# Designing a minibinder for a SnoaL-like protein from Oryzihumus

A histidine, whose ring can both pack and hydrogen bond, is the most distinctive residue of this site on a SnoaL-like protein from Oryzihumus. It sits in a strand between a loop and a helix.

Target sequence: MAQHQQTIIPPRTFDLQGFTAAVRAKDADRWSDYFDEDAEWLEFRHDQPPSHPHRMQGNIAIHAGLRSVCAGDYGMEVEDTAMSGPNVWFRLVLTRPDGSRVLEHVHLAVADNGLIHRQTDIEAWDLT

Starting binder, 63 residues: MKPIAIVEVNDTTFYVYYDDGIFRLEADDGSYITFYGDEDVDYVDAIIELYGDDPDDVRAEKL

All structures and binding effects here are a model's estimates, and none has been measured. Each mutant is compared with the baseline, the best design so far. Swaps always refer to the binder.

## 1. I22L/Y32R/Y36E

The binder's I22, in strand 3, packs on target H52. In strand 4, Y32 lies against target R55 and Q57 and pairs with the Q57 backbone, while Y36 touches P49 and H52 and has a backbone hydrogen bond to Q48.

The swaps are computed to be very unfavorable, leaving no reliable pose. Losing both aromatic rings may be costly, and the new arginine could repel target R55.

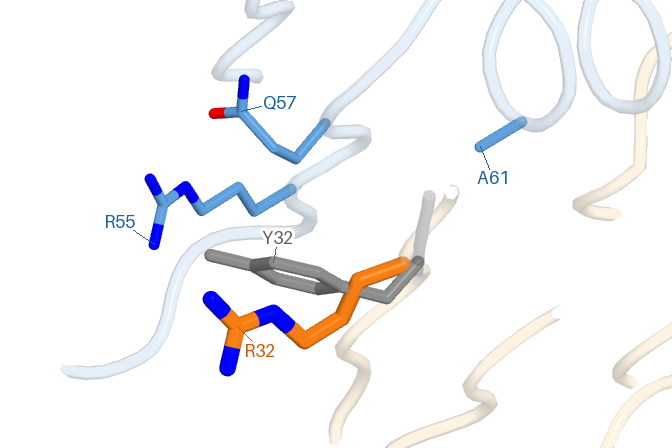
Y32R on the baseline pose near target R55, Q57 and A61, with the old side chain gray, the new one orange and the target blue. Only one of the repeated predictions is pictured each time, with dashes for its possible hydrogen bonds; the text follows the consensus of the predictions, so the two can differ.

## 2. Y32I/I33E/E49N

The binder's Y32 covers target R55 and Q57, and I33 packs on H54, M56 and A61. Its E49, in helix 1, only grazes target R45 and S68.

The modelled interaction gets much weaker, and the binder cannot be placed with confidence. Burying a charge where I33 sat is a likely cause, though Y32 also loses its ring.

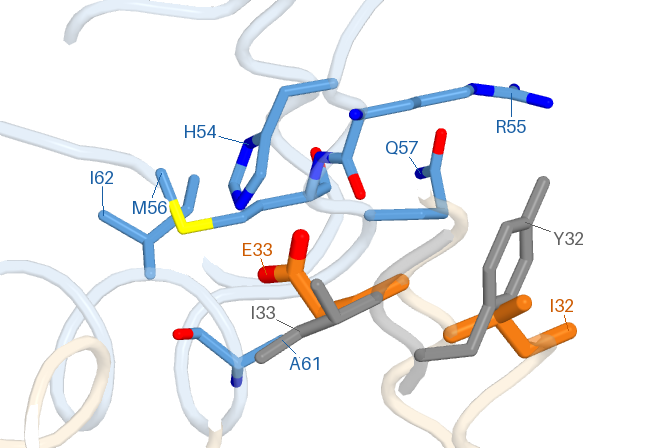
I33E and Y32I on the baseline pose, by target H54, R55, M56, Q57 and A61.

## 3. I22N/I33P

Both binder isoleucines make nonpolar contacts, I22 with target H52 and I33 with H54, M56 and A61.

This pair is computed to be strongly unfavorable, with no dependable pose. Proline lacks a backbone NH and probably distorts strand 4, while asparagine removes hydrophobic surface.

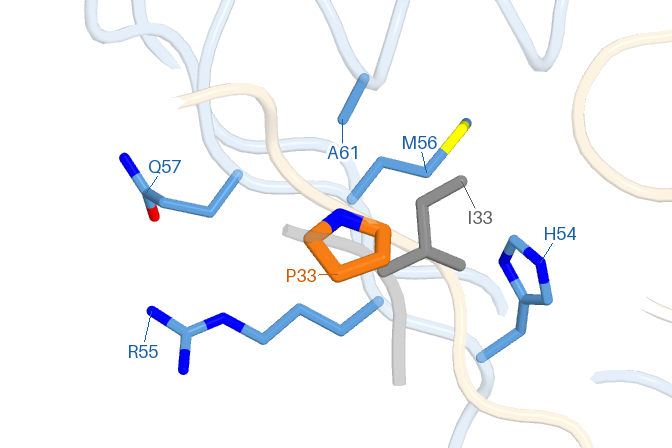
I33P on the baseline pose, by target H54, M56 and A61.

## 4. S31D/T34L/P55F

In binder strand 4, S31 rests on target G58 and T34 pairs with the R55 backbone. The binder's loop residue P55 has no lasting contact.

The modelled interaction weakens sharply and the pose becomes uncertain. Aspartate may fit poorly against G58, but any of the swaps could be responsible.

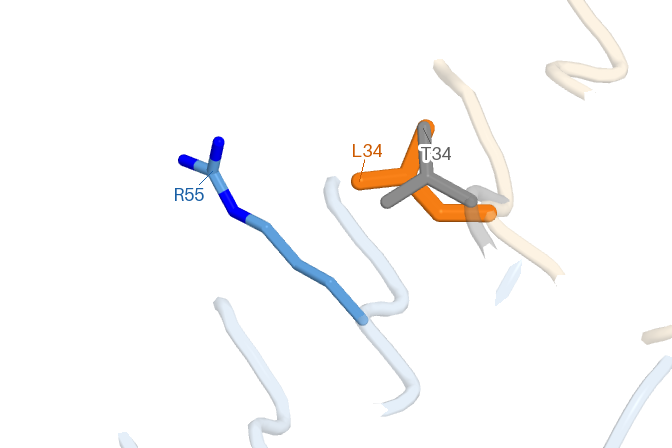
T34L on the baseline pose, beside target R55.

## 5. I48V/D53N

The binder's I48, in helix 1, makes no regular contact, and its loop residue D53 forms a salt bridge with target R67.

The modelled interaction stays about the same, so the baseline stands. N53 packs on and hydrogen bonds to target S68, and binder L50 settles against R45. These contacts may offset the lost salt bridge.

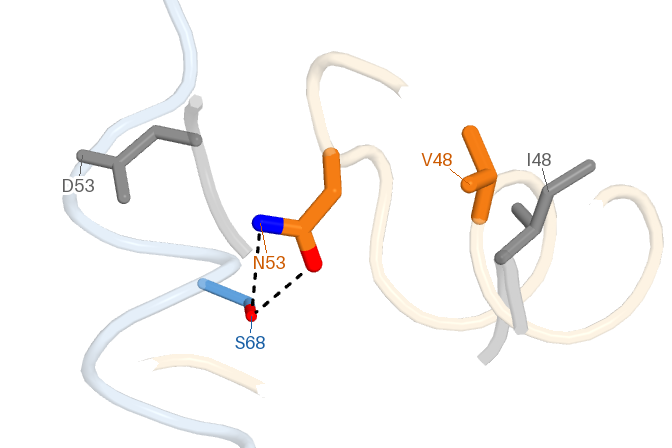
D53N and I48V with target S68, the old binder overlaid on the new pose.

## 6. D29S/S31Y

The binder's loop residue D29 touches target I60, and S31 sits against G58.

The mutant is computed to be highly unfavorable and finds no convincing pose. Glycine lets a partner come very close, so there may be no room for tyrosine.

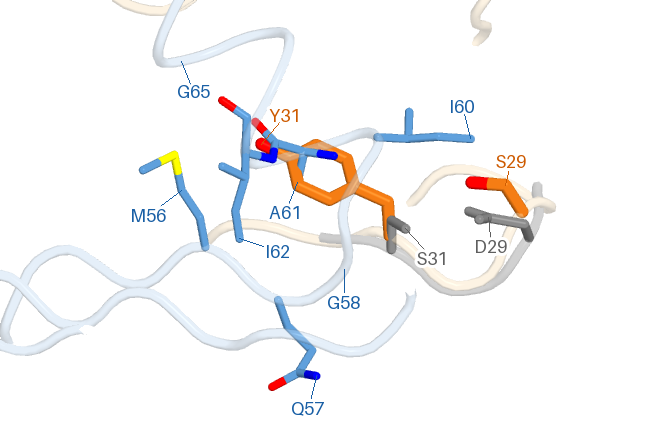
S31Y and D29S on the baseline pose, near target Q57, G58, I60 and A61.

## 7. V9F/T12V/T34S

The binder's V9, in strand 1, has no steady contact. T12, in strand 2, brushes target I60, and T34 pairs with the R55 backbone.

The modelled interaction gets stronger, and all three swaps enter the baseline. F9 reaches target A64 and S68, V12 packs on I60, and S34 keeps the backbone pairing. Binder N10 now packs on A64 and hydrogen bonds with A64 and R67. Better nonpolar coverage of the target helix plausibly explains the gain, though no swap is tested alone.

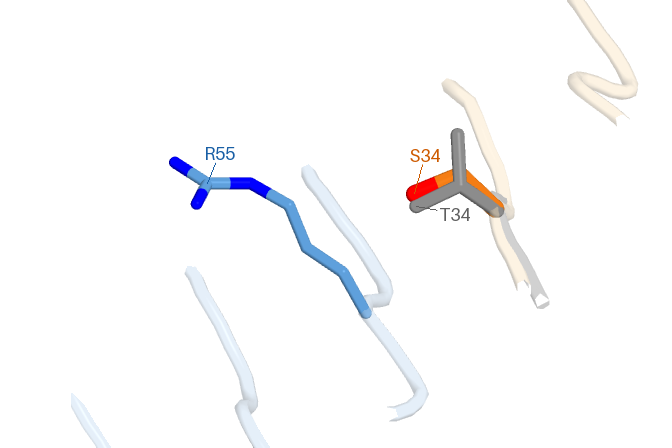
T34S beside target R55.

## 8. Y15R/Y51F/V58I

The binder's Y51, in helix 1, hydrogen bonds to target H54, packs on H54, G65 and S68, and has a backbone bond to S68. Its Y15 and V58 make no steady contact.

The swaps are computed to be roughly neutral and are not kept. F51 loses the hydrogen bonds but retains the packing and adds target M56, while binder L50 gains H54. The extra packing may compensate.

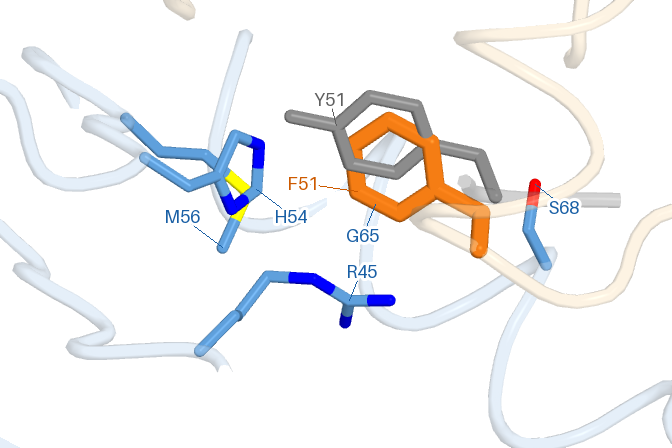
Y51F among target R45, H54, M56, G65 and S68.

## 9. F14Y/D29E

The binder's F14, in strand 2, packs on target A64, and D29 on I60.

This combination is computed to be unfavorable. Y14 only skims target A61 and A64, and E29 approaches the like-charged target E37. Binder F9, N10 and S31 lose packing on A64, R67 and G58, respectively. The added hydroxyl, charge repulsion or both may loosen the fit.

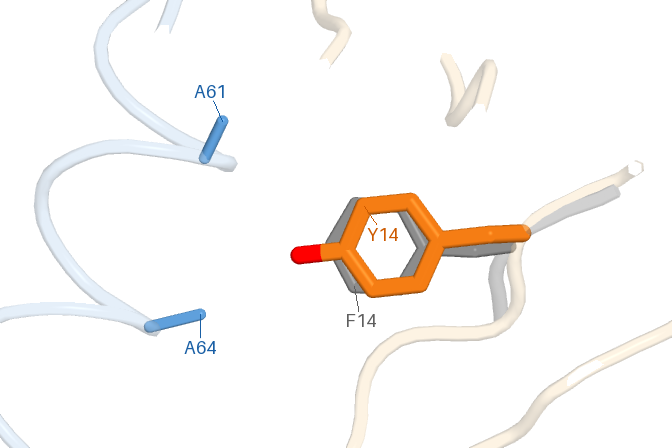
F14Y beside target A61 and A64.

## 10. F14R/D29V/L50Y

Binder F14 and D29 touch target A64 and I60, respectively, while L50, in helix 1, barely reaches R45.

The modelled interaction gets far weaker, with no trustworthy pose. Arginine probably suits the nonpolar surface at A64 poorly, although the other swaps may contribute.

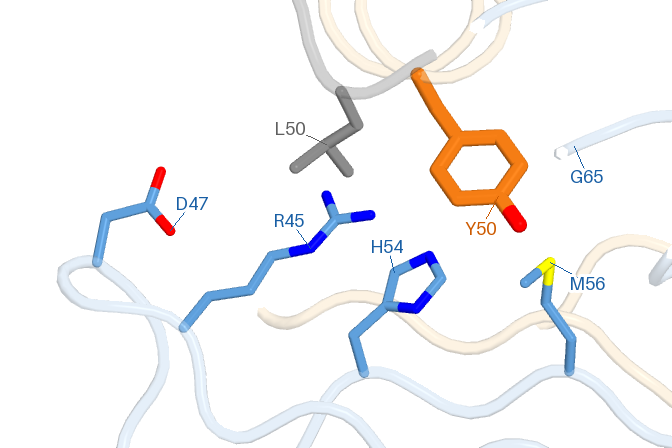
L50Y on the baseline pose, near target R45, D47 and H54.

## 11. I22T/S31M

The binder's I22 lies against target H52, and S31 against G58.

The swaps are computed to be very unfavorable, and the pose is unreliable. Methionine may crowd G58, and threonine offers H52 less nonpolar surface.

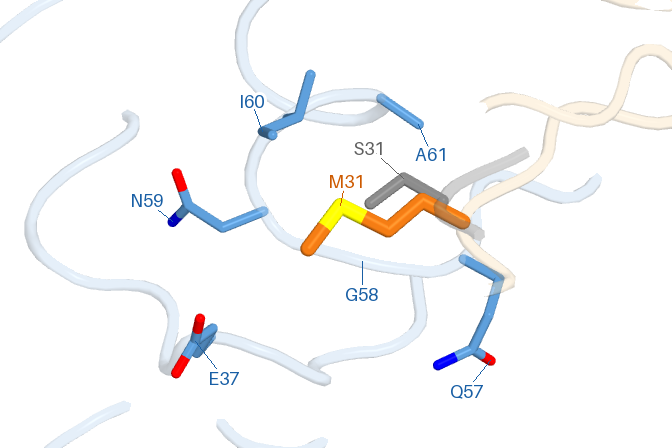
S31M near target Q57, G58, N59 and I60.

## 12. D29W/Y32T

Binder D29 touches target I60, and the Y32 ring covers R55 and Q57.

The modelled interaction gets weaker. W29 still packs on I60, but T32 keeps only the backbone pairing with Q57. Binder S31 trades G58 packing for I60 contact and hydrogen bonds to the Q57 and G58 backbone, while F14 leaves A64. The lost aromatic packing may outweigh the new bonds.

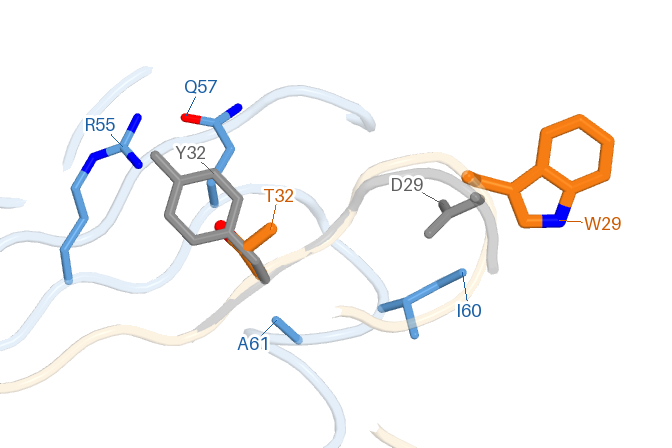
Y32T and D29W with target R55, Q57, I60 and A61.

## 13. N10A/L50F

The binder's loop residue N10 packs on and hydrogen bonds with target A64 and R67. Its L50 only grazes R45.

The pair is computed to be favorable and joins the baseline. A10 keeps the A64 packing and its backbone bond to R67, while F50 packs on target R45, Q48 and H54. Binder Y51 gains M56 and V69 but loses its backbone bond to S68, S31 gains I60, and I33 leaves M56. The larger ring at 50 probably fills space beside H54, though alanine may also help.

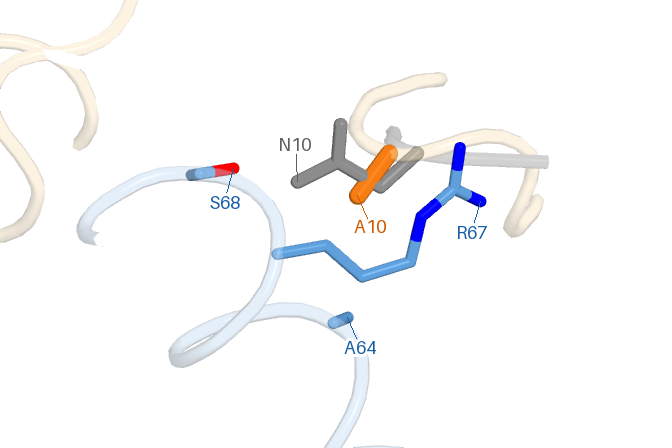
N10A beside target A64, R67 and S68.

## 14. A10Q/S34W

Binder A10 packs on target A64 and bonds through its backbone to R67. S34 pairs with the R55 backbone.

The modelled interaction becomes much weaker. Yet both backbone bonds survive, Q10 adds packing on R67 and S68, and W34 packs on R55. Binder F9 and I33 also gain contacts, while S31 loses I60. The contacts do not explain the drop.

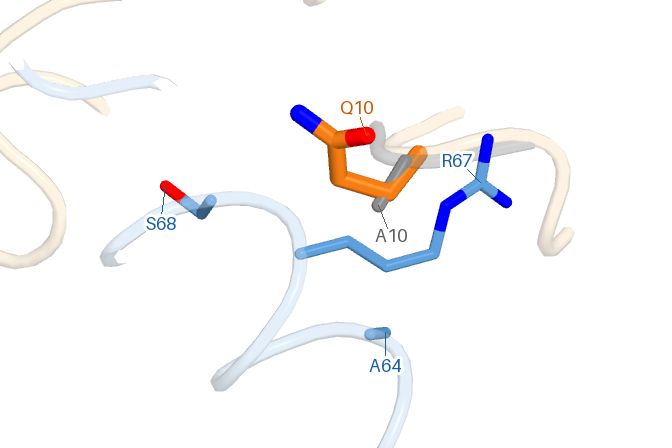
A10Q beside target A64, R67 and S68.

## 15. I47V/I48A/Y51F

In binder helix 1, I47 and I48 have no steady target contact. Y51 hydrogen bonds to target H54 and packs on H54, M56, G65, S68 and V69.

These swaps are computed to be unfavorable. F51 touches only G65. Binder E49 and F50 gain backbone bonds to target R45, but F50 loses its R45 packing and Y36 its Q48 bond. The smaller side chains or the missing hydroxyl may let the helix shift.

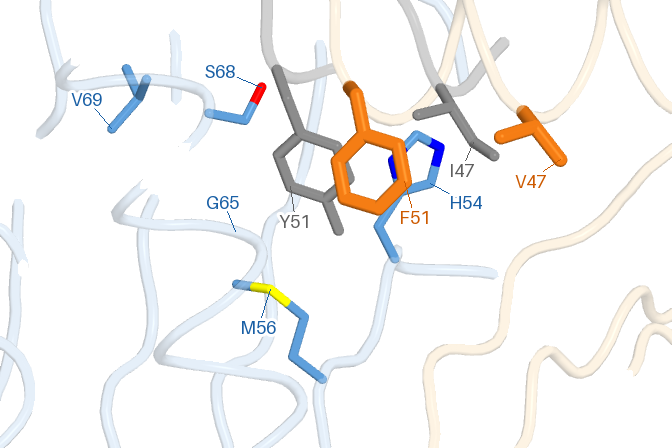
Y51F and I47V with target H54, M56, G65, S68 and V69.

## 16. Y51F/E61R

Binder Y51 bonds to target H54 and packs between the target's strand and helix. The binder's E61, in strand 5, makes no steady contact.

The modelled interaction weakens. F51 keeps G65 and S68 and gains a backbone bond to S68, but leaves H54, M56 and V69. Binder D53 loses its S68 hydrogen bond. Since R61 has no steady contact either, the missing hydroxyl is the likelier cause. Y51F was tolerated in mutant 8, so the hydroxyl may matter more once F50 is present.

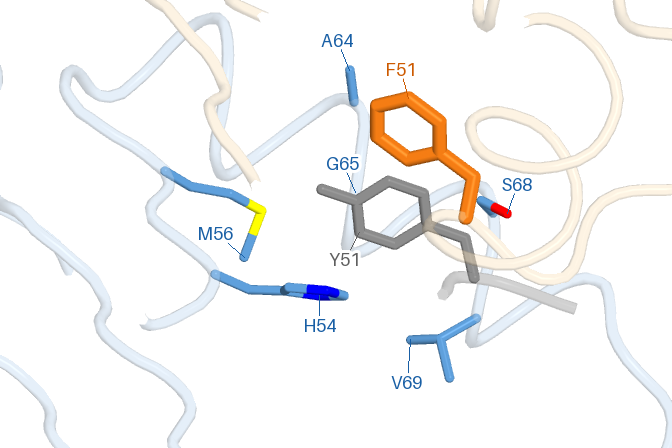
Y51F among target H54, M56, G65, S68 and V69.

## The final design

Mutant 13 is the best overall, carrying V9F/N10A/T12V/T34S/L50F. Its modelled interaction is much stronger than the starting binder's, and its interface is predicted with confidence.

Final sequence: MKPIAIVEFADVTFYVYYDDGIFRLEADDGSYISFYGDEDVDYVDAIIEFYGDDPDDVRAEKL

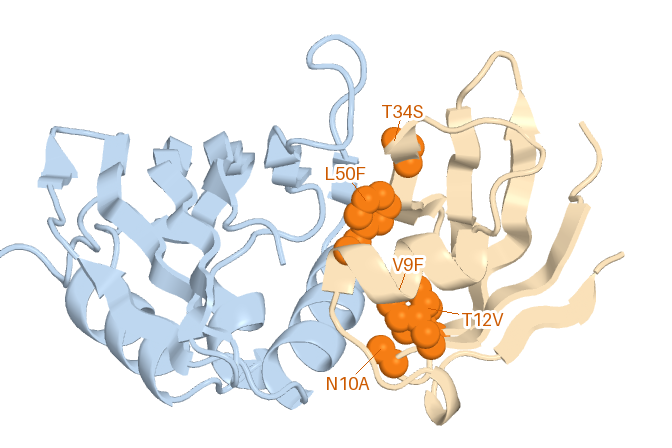
The final complex, with the target pale blue, the binder pale orange and side chains that differ from the start as orange spheres.

## What this target wants

The predictions favor a binder strand that pairs with the target's R55 and Q57 backbone through positions 34 and 32. Along it, they favor a small residue at 31 against target G58, an aromatic at 32, a hydrophobic residue at 33 and a tyrosine at 36, which shares target H52 with binder I22.

On the target helix, they favor nonpolar coverage of I60 and A64 by binder F9, A10, V12 and F14, with D11 pairing with target R67 and D53 bonding to S68. Around target H54, they favor the binder's neighboring rings F50 and Y51, with the tyrosine's hydrogen bond intact.

Because swaps came in groups, the warnings are inferences. The predictions argue against bulk or charge at binder 31, charge or proline at 33, polar additions at 14, polar residues at 22, a longer acid at 29 near target E37, and enlarging 10 and 34 together.